The target is an ApaG domain, a small fold rich in beta strands, from an unclassified member of the Verrucomicrobiota. The binding site covers strand residues and the loops and short helical stretch beside them, mixing hydrophobic side chains with charged and polar ones.

Target sequence: MPQKPQLLPGFTATLDRLVYDPERGAHLEKPHLFIYFITIHNKSDQALTVKGRKWVVREANGEVMILEGEGVVGSFPHLKPGEKFSYNSCHTTHGAAIAEGSYLGLTDLGEAVIAPIHSFELVPE

The starting binder is a helical miniprotein of 65 residues: MKRRLSDEELDAIAEVFLSGNPGEIRRAKEWYRSNGTEDNFYRLIDYAIEAAKDARERQRAIEKL

All the structures and binding effects described here are computed, and none has been measured. Each candidate makes one or more swaps in the template, meaning the best binder so far, and is compared with it.

What happens with Lys29→Arg and Phe41→Asp?

Prediction: The modelled interface deteriorates sharply, and no reliable bound arrangement emerges. In the template, the binder's Phe41, in helix 3, rests against target Ile35, Ser89 and Cys90. Aspartate would put a charge on that largely nonpolar patch, a plausible cause. Lys29, in helix 2, touches target Val73 near the like-charged target Arg53, and arginine would retain any repulsion.

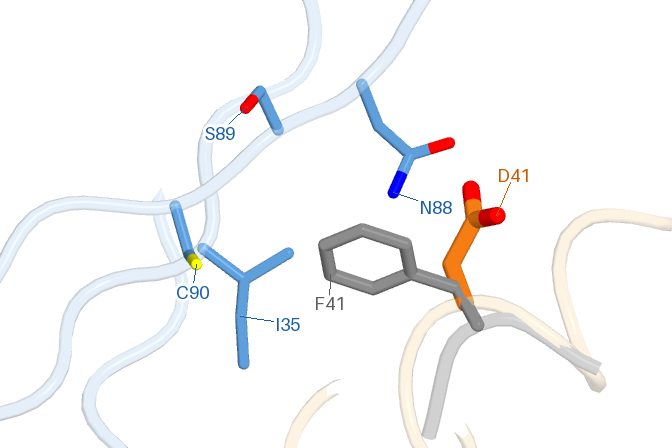
Phe41→Asp overlaid on the template's pose near target Ile35, Ser89 and Cys90, with the old side chain gray, the new one orange and target residues blue. The close-ups each come from a single predicted structure, whose polar contacts are dashed; the description keeps to bonds found in a majority of the models.

How does the binder respond to Tyr42→Asp and Ile49→Asn?

Prediction: Predicted affinity is far lower, with no dependable docking. Both binder positions lie in helix 3, where Tyr42 meets target Arg24 and Ile35, and Ile49 meets target Arg24 and His27. An arginine offers a long hydrocarbon stem as well as a charge, and these short polar replacements probably cover it poorly.

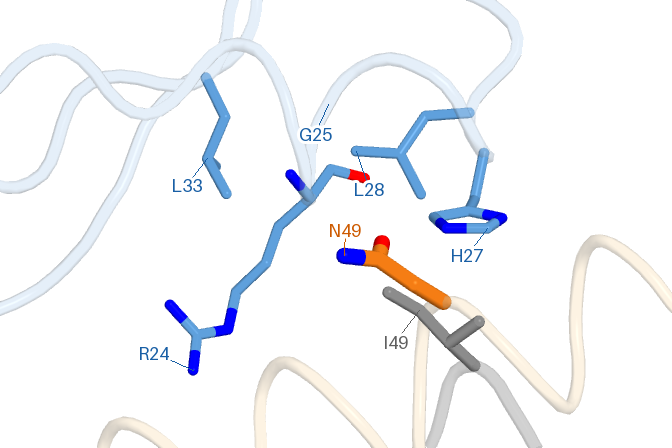
Ile49→Asn overlaid on the template's pose near target Arg24, His27 and Leu28.

What about Glu30→Asp, Arg33→Glu, Tyr42→Asn and Gln59→His together?

Prediction: This set is computed to be strongly unfavorable, leaving the binder's position uncertain. In helix 2, Glu30 had touched target Gly74, and Arg33 target Val73 and Phe85. The binder also gives up the ring of Tyr42 and alters Gln59, in helix 4, which hydrogen-bonds to target Thr92 and the backbone of target Glu29 and Lys30. With changes spread so widely, no single swap can be blamed.

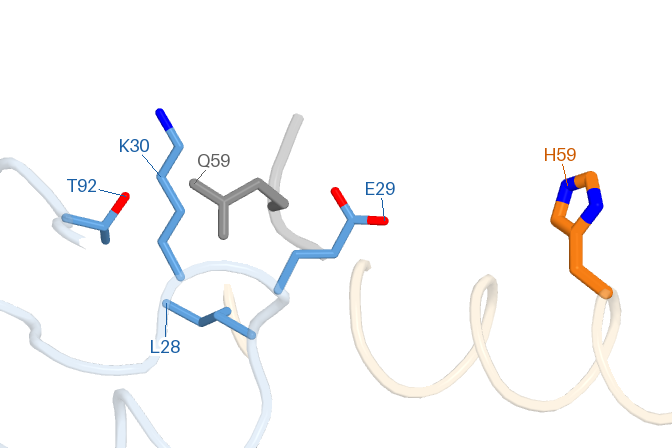
Gln59→His overlaid on the template's pose near target Glu29, Lys30 and Thr92.

What does Ile62→Lys do on its own?

Prediction: The modelled interaction gets much weaker, and a well-defined complex no longer forms in the calculation. The binder's Ile62, in helix 4, sits against target Leu28. Replacing a branched hydrocarbon with a flexible, charged chain seems enough to disrupt this hydrophobic pairing.

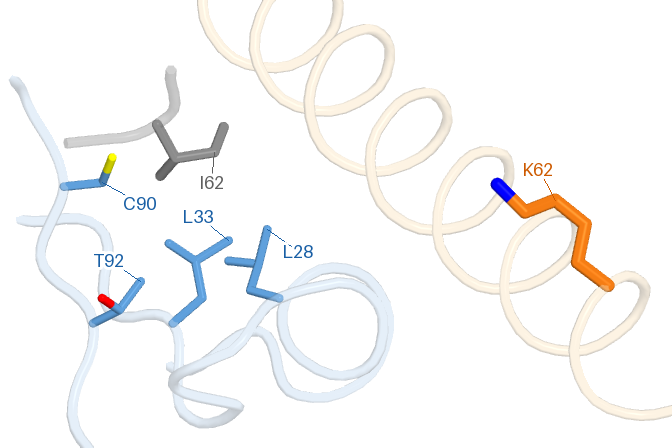
Ile62→Lys overlaid on the template's pose near target Leu28, Leu33 and Cys90.

How does Glu38→Tyr fare?

Prediction: The swap is predicted to diminish binding greatly, and the binder finds no settled position. Its Glu38, in helix 3, forms a salt bridge with target Arg17 and leans on target Phe37. Tyrosine might look like a good partner for that ring, but it is bulky and uncharged, so the lost salt bridge is a likely explanation.

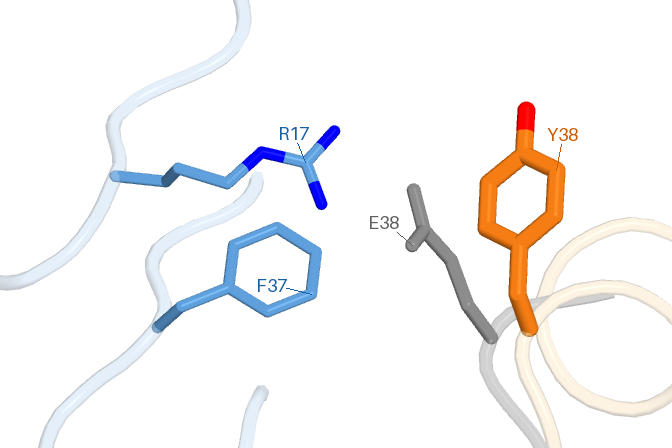
Glu38→Tyr overlaid on the template's pose near target Arg17 and Phe37.

What comes of Lys29→Gln, Glu38→Asp, Ile49→Phe and Arg56→Phe?

Prediction: Predicted affinity is much lower, with no trustworthy complex to inspect. Glutamine removes the binder's positive charge near target Arg53, and aspartate keeps the negative one but may not reach target Arg17. One phenylalanine could crowd target Arg24 and His27, while the other ends the salt bridge between binder Arg56, in helix 4, and target Glu29. These effects cannot be separated here.

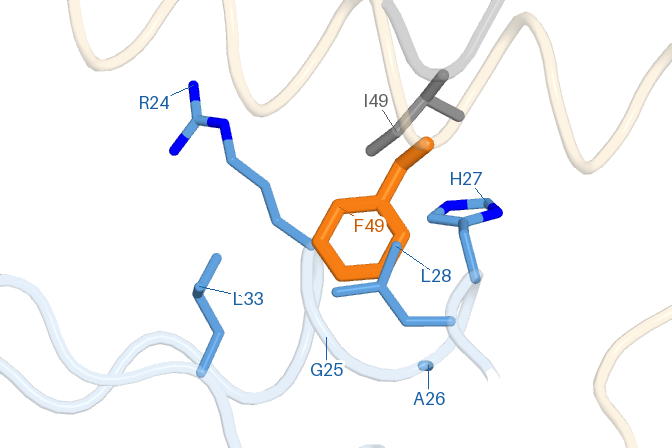
Ile49→Phe overlaid on the template's pose near target Arg24, His27 and Leu33.

What is the effect of Arg33→Gln?

Prediction: The modelled interface improves. The binder's arginine lay against target Val73 and Phe85. Glutamine keeps the Val73 contact, trades Phe85 for target Tyr87, and hydrogen-bonds to the backbone of target Ser86. Binder Phe41 also picks up a contact with target Asn88. A shorter, neutral amide can both donate and accept hydrogen bonds, which may suit this exposed stretch of backbone. Gln33 joins the template.

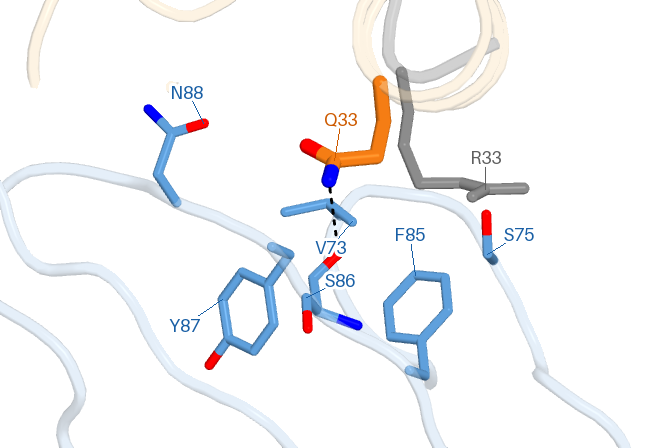
Arg33→Gln with target Val73, Phe85, Ser86 and Tyr87.

And Arg26→Gln?

Prediction: The modelled interaction gets weaker. The binder's Arg26, in helix 2, lies against target Gly74, which glutamine only grazes. Glycine has no side chain to meet a partner halfway, so the length of arginine probably matters. The template keeps Arg26.

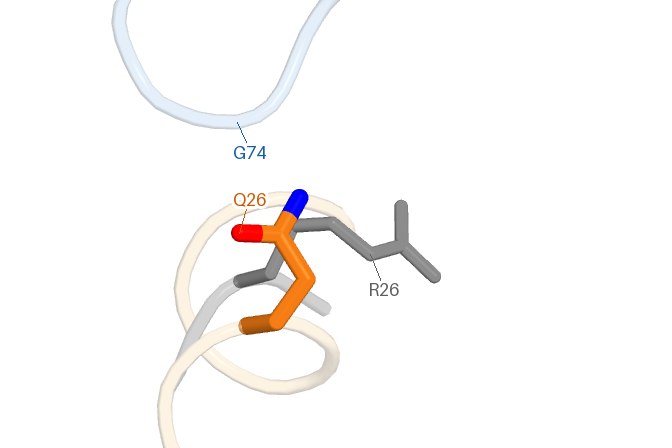
Arg26→Gln with target Gly74.

Where do Asp46→Ala, Ile49→Lys, Ala55→Leu and Leu65→Ile lead?

Prediction: The combination is computed to be highly unfavorable and yields no credible docking. Alanine removes the salt bridge from binder Asp46, in helix 3, to target Arg24, and Lys49 would bring a positive charge near that same arginine. This is a tempting explanation, but the other swaps could contribute. Binder Ala55, in helix 4, skims target His27, Leu28 and Glu29, while the terminal Leu65 touches target Cys90 and hydrogen-bonds through its backbone to target Ser89.

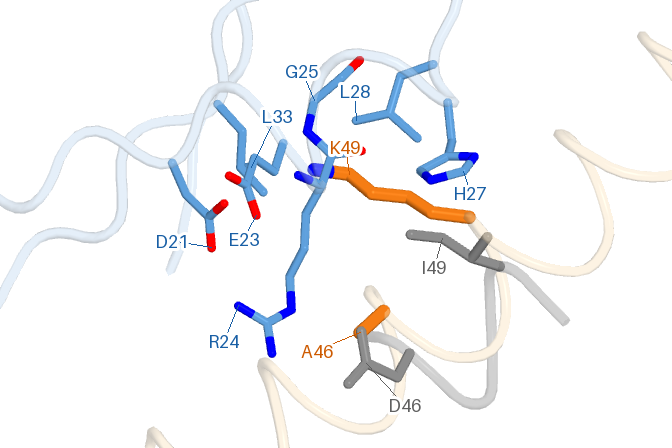
Ile49→Lys and Asp46→Ala overlaid on the template's pose near target Asp21, Arg24 and His27.

How do Glu38→Pro and Ala55→Met play out?

Prediction: The pair is predicted to diminish binding severely, leaving no clear bound position. Proline cannot make the salt bridge to target Arg17, and it constrains the binder's backbone. Methionine adds bulk where alanine only just reached the target's 27–29 stretch, although its share of the effect is unknown.

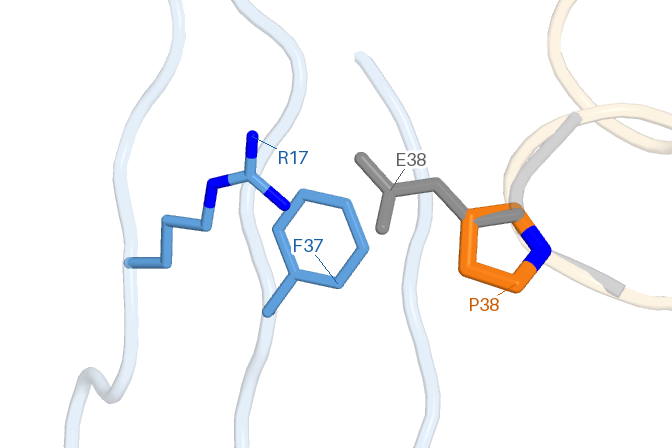
Glu38→Pro overlaid on the template's pose near target Arg17 and Phe37.

What follows from Arg56→Ala?

Prediction: Predicted affinity is essentially unchanged. The salt bridge to target Glu29 disappears, and alanine makes only a faint contact there. Elsewhere, binder Gln33 shifts its hydrogen bond from the backbone of target Ser86 to that of target Asn88. Salt bridges exposed to water often contribute little, which may be the case here. The template retains Arg56.

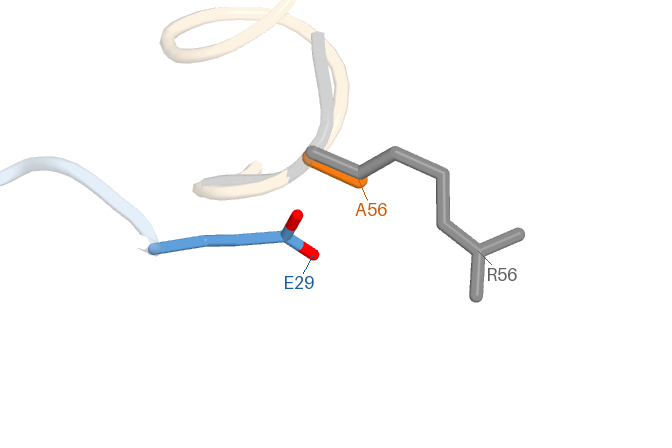
Arg56→Ala with target Glu29.

What do Glu38→Phe and Ile62→Ala bring?

Prediction: The modelled interface deteriorates badly, and the binder's placement becomes unreliable. Phenylalanine offers no charge to target Arg17, and alanine is probably too small to cover target Leu28 as isoleucine did. Both binder positions have already proved sensitive to single swaps in the calculations, so either could be responsible.

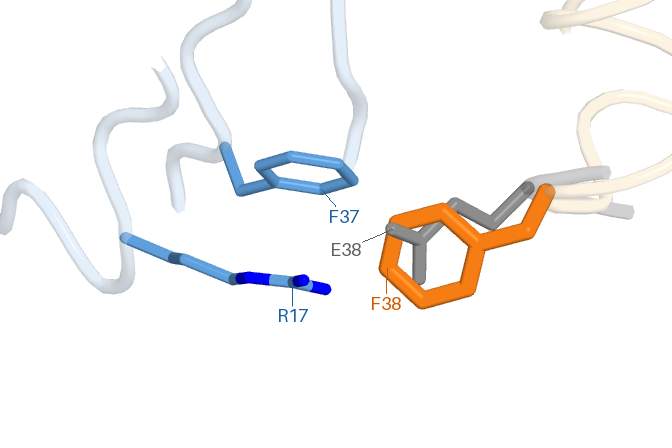
Glu38→Phe overlaid on the template's pose near target Arg17 and Phe37.

What is the result of Lys29→Val and Asp46→Asn?

Prediction: The modelled interaction becomes far weaker, with no convincing complex. Asparagine matches the size of the binder's Asp46 but lacks the charge that paired with target Arg24. Valine removes the like charge near target Arg53, yet it is short and less suited to a helix, and may lose the contact with target Val73.

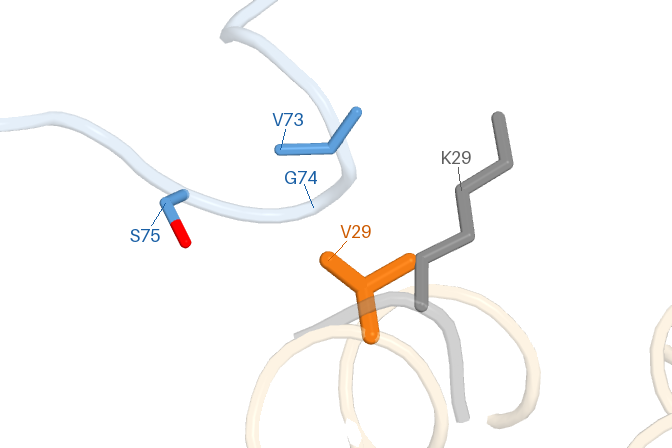
Lys29→Val overlaid on the template's pose near target Val73, Gly74 and Ser75.

How does a candidate with Lys29→Arg, Phe41→Tyr, Tyr42→Trp and Leu65→Ser compare?

Prediction: Predicted affinity drops a long way, and no binding arrangement can be trusted. Tyrosine adds a hydroxyl where binder Phe41 meets target Ile35, Asn88, Ser89 and Cys90, and tryptophan needs more room by target Arg24 and Ile35. Serine offers target Cys90 less hydrophobic surface, and arginine keeps a positive charge near target Arg53. Crowding in the middle of the site is possible but unproven.

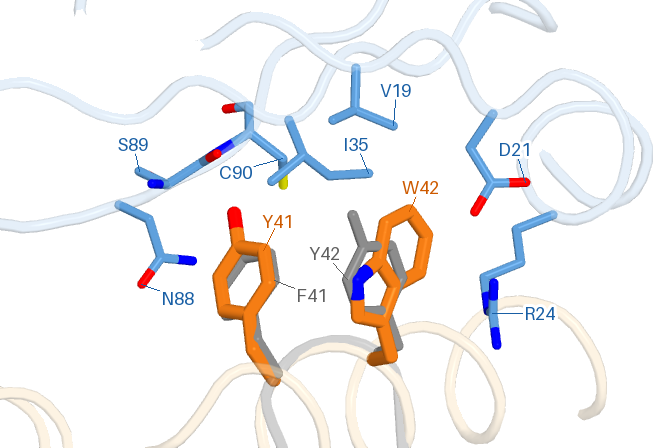
Phe41→Tyr and Tyr42→Trp overlaid on the template's pose near target Arg24, Ile35, Asn88 and Cys90.

What does Glu30→Asp do by itself?

Prediction: It is computed to be unfavorable. The binder's glutamate rests on target Gly74, whereas aspartate only brushes target Val73, Gly74 and Ser75. The charge is the same and the chain is one carbon shorter, which suggests that reach matters at this loop, as it seemed to for binder Arg26. Glu30 stays.

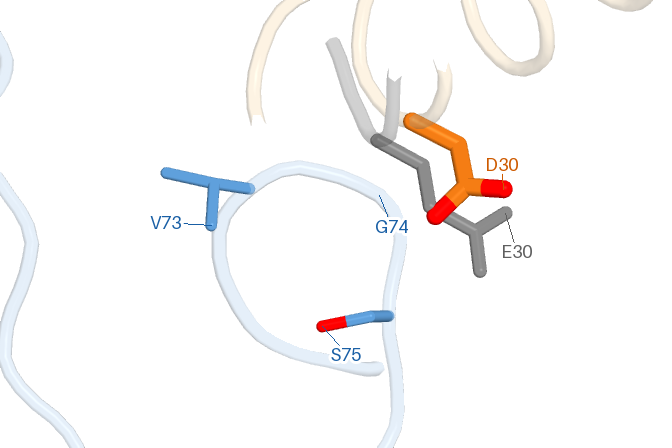
Glu30→Asp with target Val73, Gly74 and Ser75.

What happens with Gln59→Lys and Ile62→Val?

Prediction: These swaps are predicted to diminish binding markedly, leaving the docking unresolved. Lysine can donate hydrogen bonds but cannot accept them, so it is unlikely to reproduce the binder glutamine's links to target Thr92 and the backbone of target Glu29 and Lys30. It would also bring a like charge toward that Lys30. Valine stays hydrophobic but offers target Leu28 less surface.

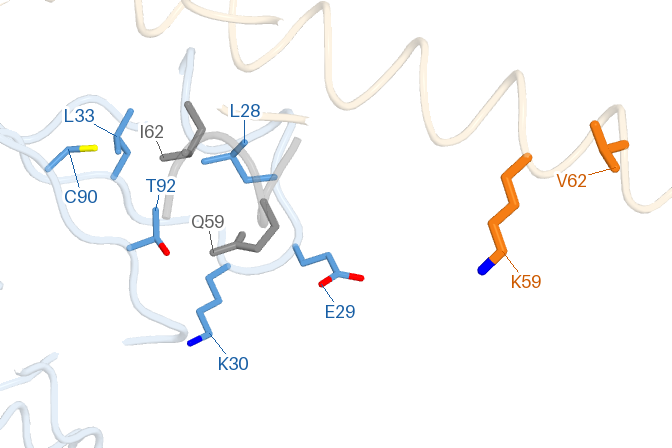
Gln59→Lys and Ile62→Val overlaid on the template's pose near target Leu28, Glu29, Lys30 and Thr92.

What about Phe41→Ile and Ala55→Pro?

Prediction: Predicted affinity is higher. Isoleucine keeps the contacts with target Ile35, Asn88 and Ser89 and gives up target Cys90. Binder Gln33 leaves target Ser86 to hydrogen-bond with both the backbone and side chain of target Asn88, and the backbone of binder Glu38 bonds to Asn88 too. A smaller hydrophobic residue may let the binder settle closer to this strand. Proline skims target His27, Leu28 and Glu29 just as alanine did, so contacts reveal little about its role, and neither swap is tested alone. Both enter the template.

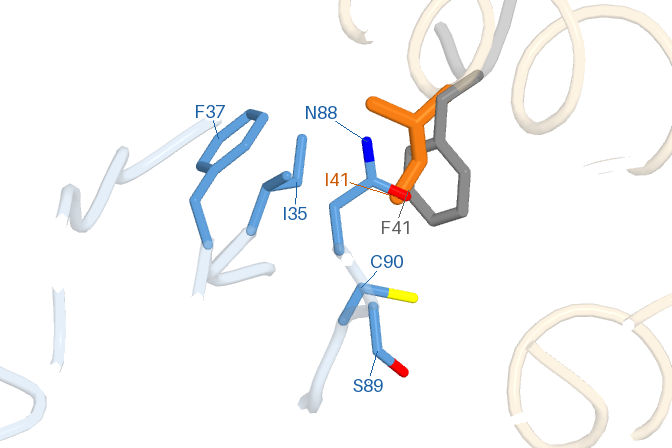
Phe41→Ile with target Ile35, Phe37, Asn88, Ser89 and Cys90.

How do Ile25→Val, Asp39→Glu, Asn40→Asp and Tyr42→Phe fare together?

Prediction: The modelled interaction gets stronger. Binder Phe42 keeps the tyrosine's contacts with target Arg24 and Ile35, adds target Arg17, Val19 and Phe37, and hydrogen-bonds through its backbone to Arg24. Without the hydroxyl, the ring may sit more snugly among these residues. Binder Glu39, in helix 3, forms a salt bridge with target Arg17, where the shorter aspartate had no lasting contact. Binder Glu30 now also reaches target Ser75, and binder Ile41 reaches target Phe37.

Binder positions 25 and 40 make no consistent contact before or after. Phe42 and Glu39 are therefore the likeliest contributors, though neither is isolated, and all four swaps are carried forward.

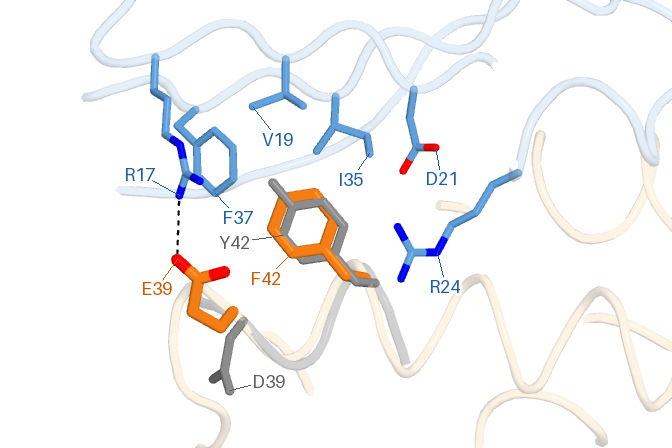
Tyr42→Phe and Asp39→Glu with target Arg17, Val19, Arg24, Ile35 and Phe37.

That candidate is the best design overall, with a confidently modelled interface and a predicted affinity far higher than the starting binder's. It carries Ile25→Val, Arg33→Gln, Asp39→Glu, Asn40→Asp, Phe41→Ile, Tyr42→Phe and Ala55→Pro.

Final sequence: MKRRLSDEELDAIAEVFLSGNPGEVRRAKEWYQSNGTEEDIFRLIDYAIEAAKDPRERQRAIEKL

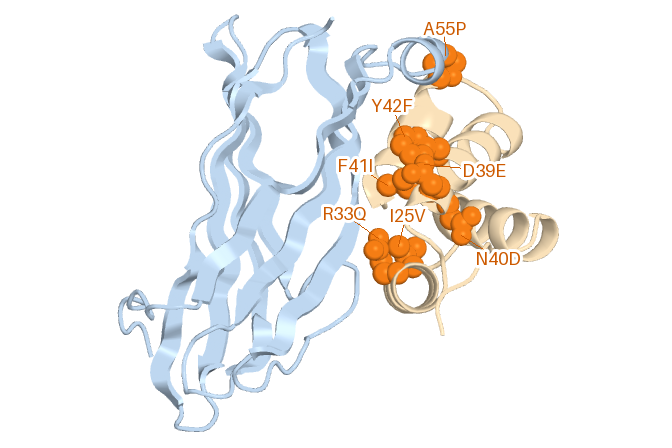
The whole final complex, with the target pale blue, the binder pale orange and side chains that differ from the start as orange spheres.

For this target, the predictions favor a hydrophobic face on helix 3, with acidic residues alongside. Binder Ile41, Phe42, Ile45 and Ile49 cover the surface around target Ile35, Phe37 and Arg24. Binder Glu38 and Glu39 pair with target Arg17, and binder Asp46 with target Arg24.

On one flank, the predictions favor a neutral amide at binder position 33 to hydrogen-bond with target Asn88, and long side chains at 26 and 30 to reach the loop around target Gly74. On the other, they favor keeping binder Ile62 against target Leu28, and Gln59 bonded to target Thr92 and the nearby loop backbone. The salt bridge from binder Arg56 appears dispensable.

The clearest changes to avoid, judging by single swaps, are lysine at binder position 62, tyrosine in place of Glu38, and shorter side chains at 26 or 30. Less certainly, because they come only in combinations, the predictions also argue against removing the charge at 46 or putting charged, small polar or bulkier residues at 41, 42 and 49.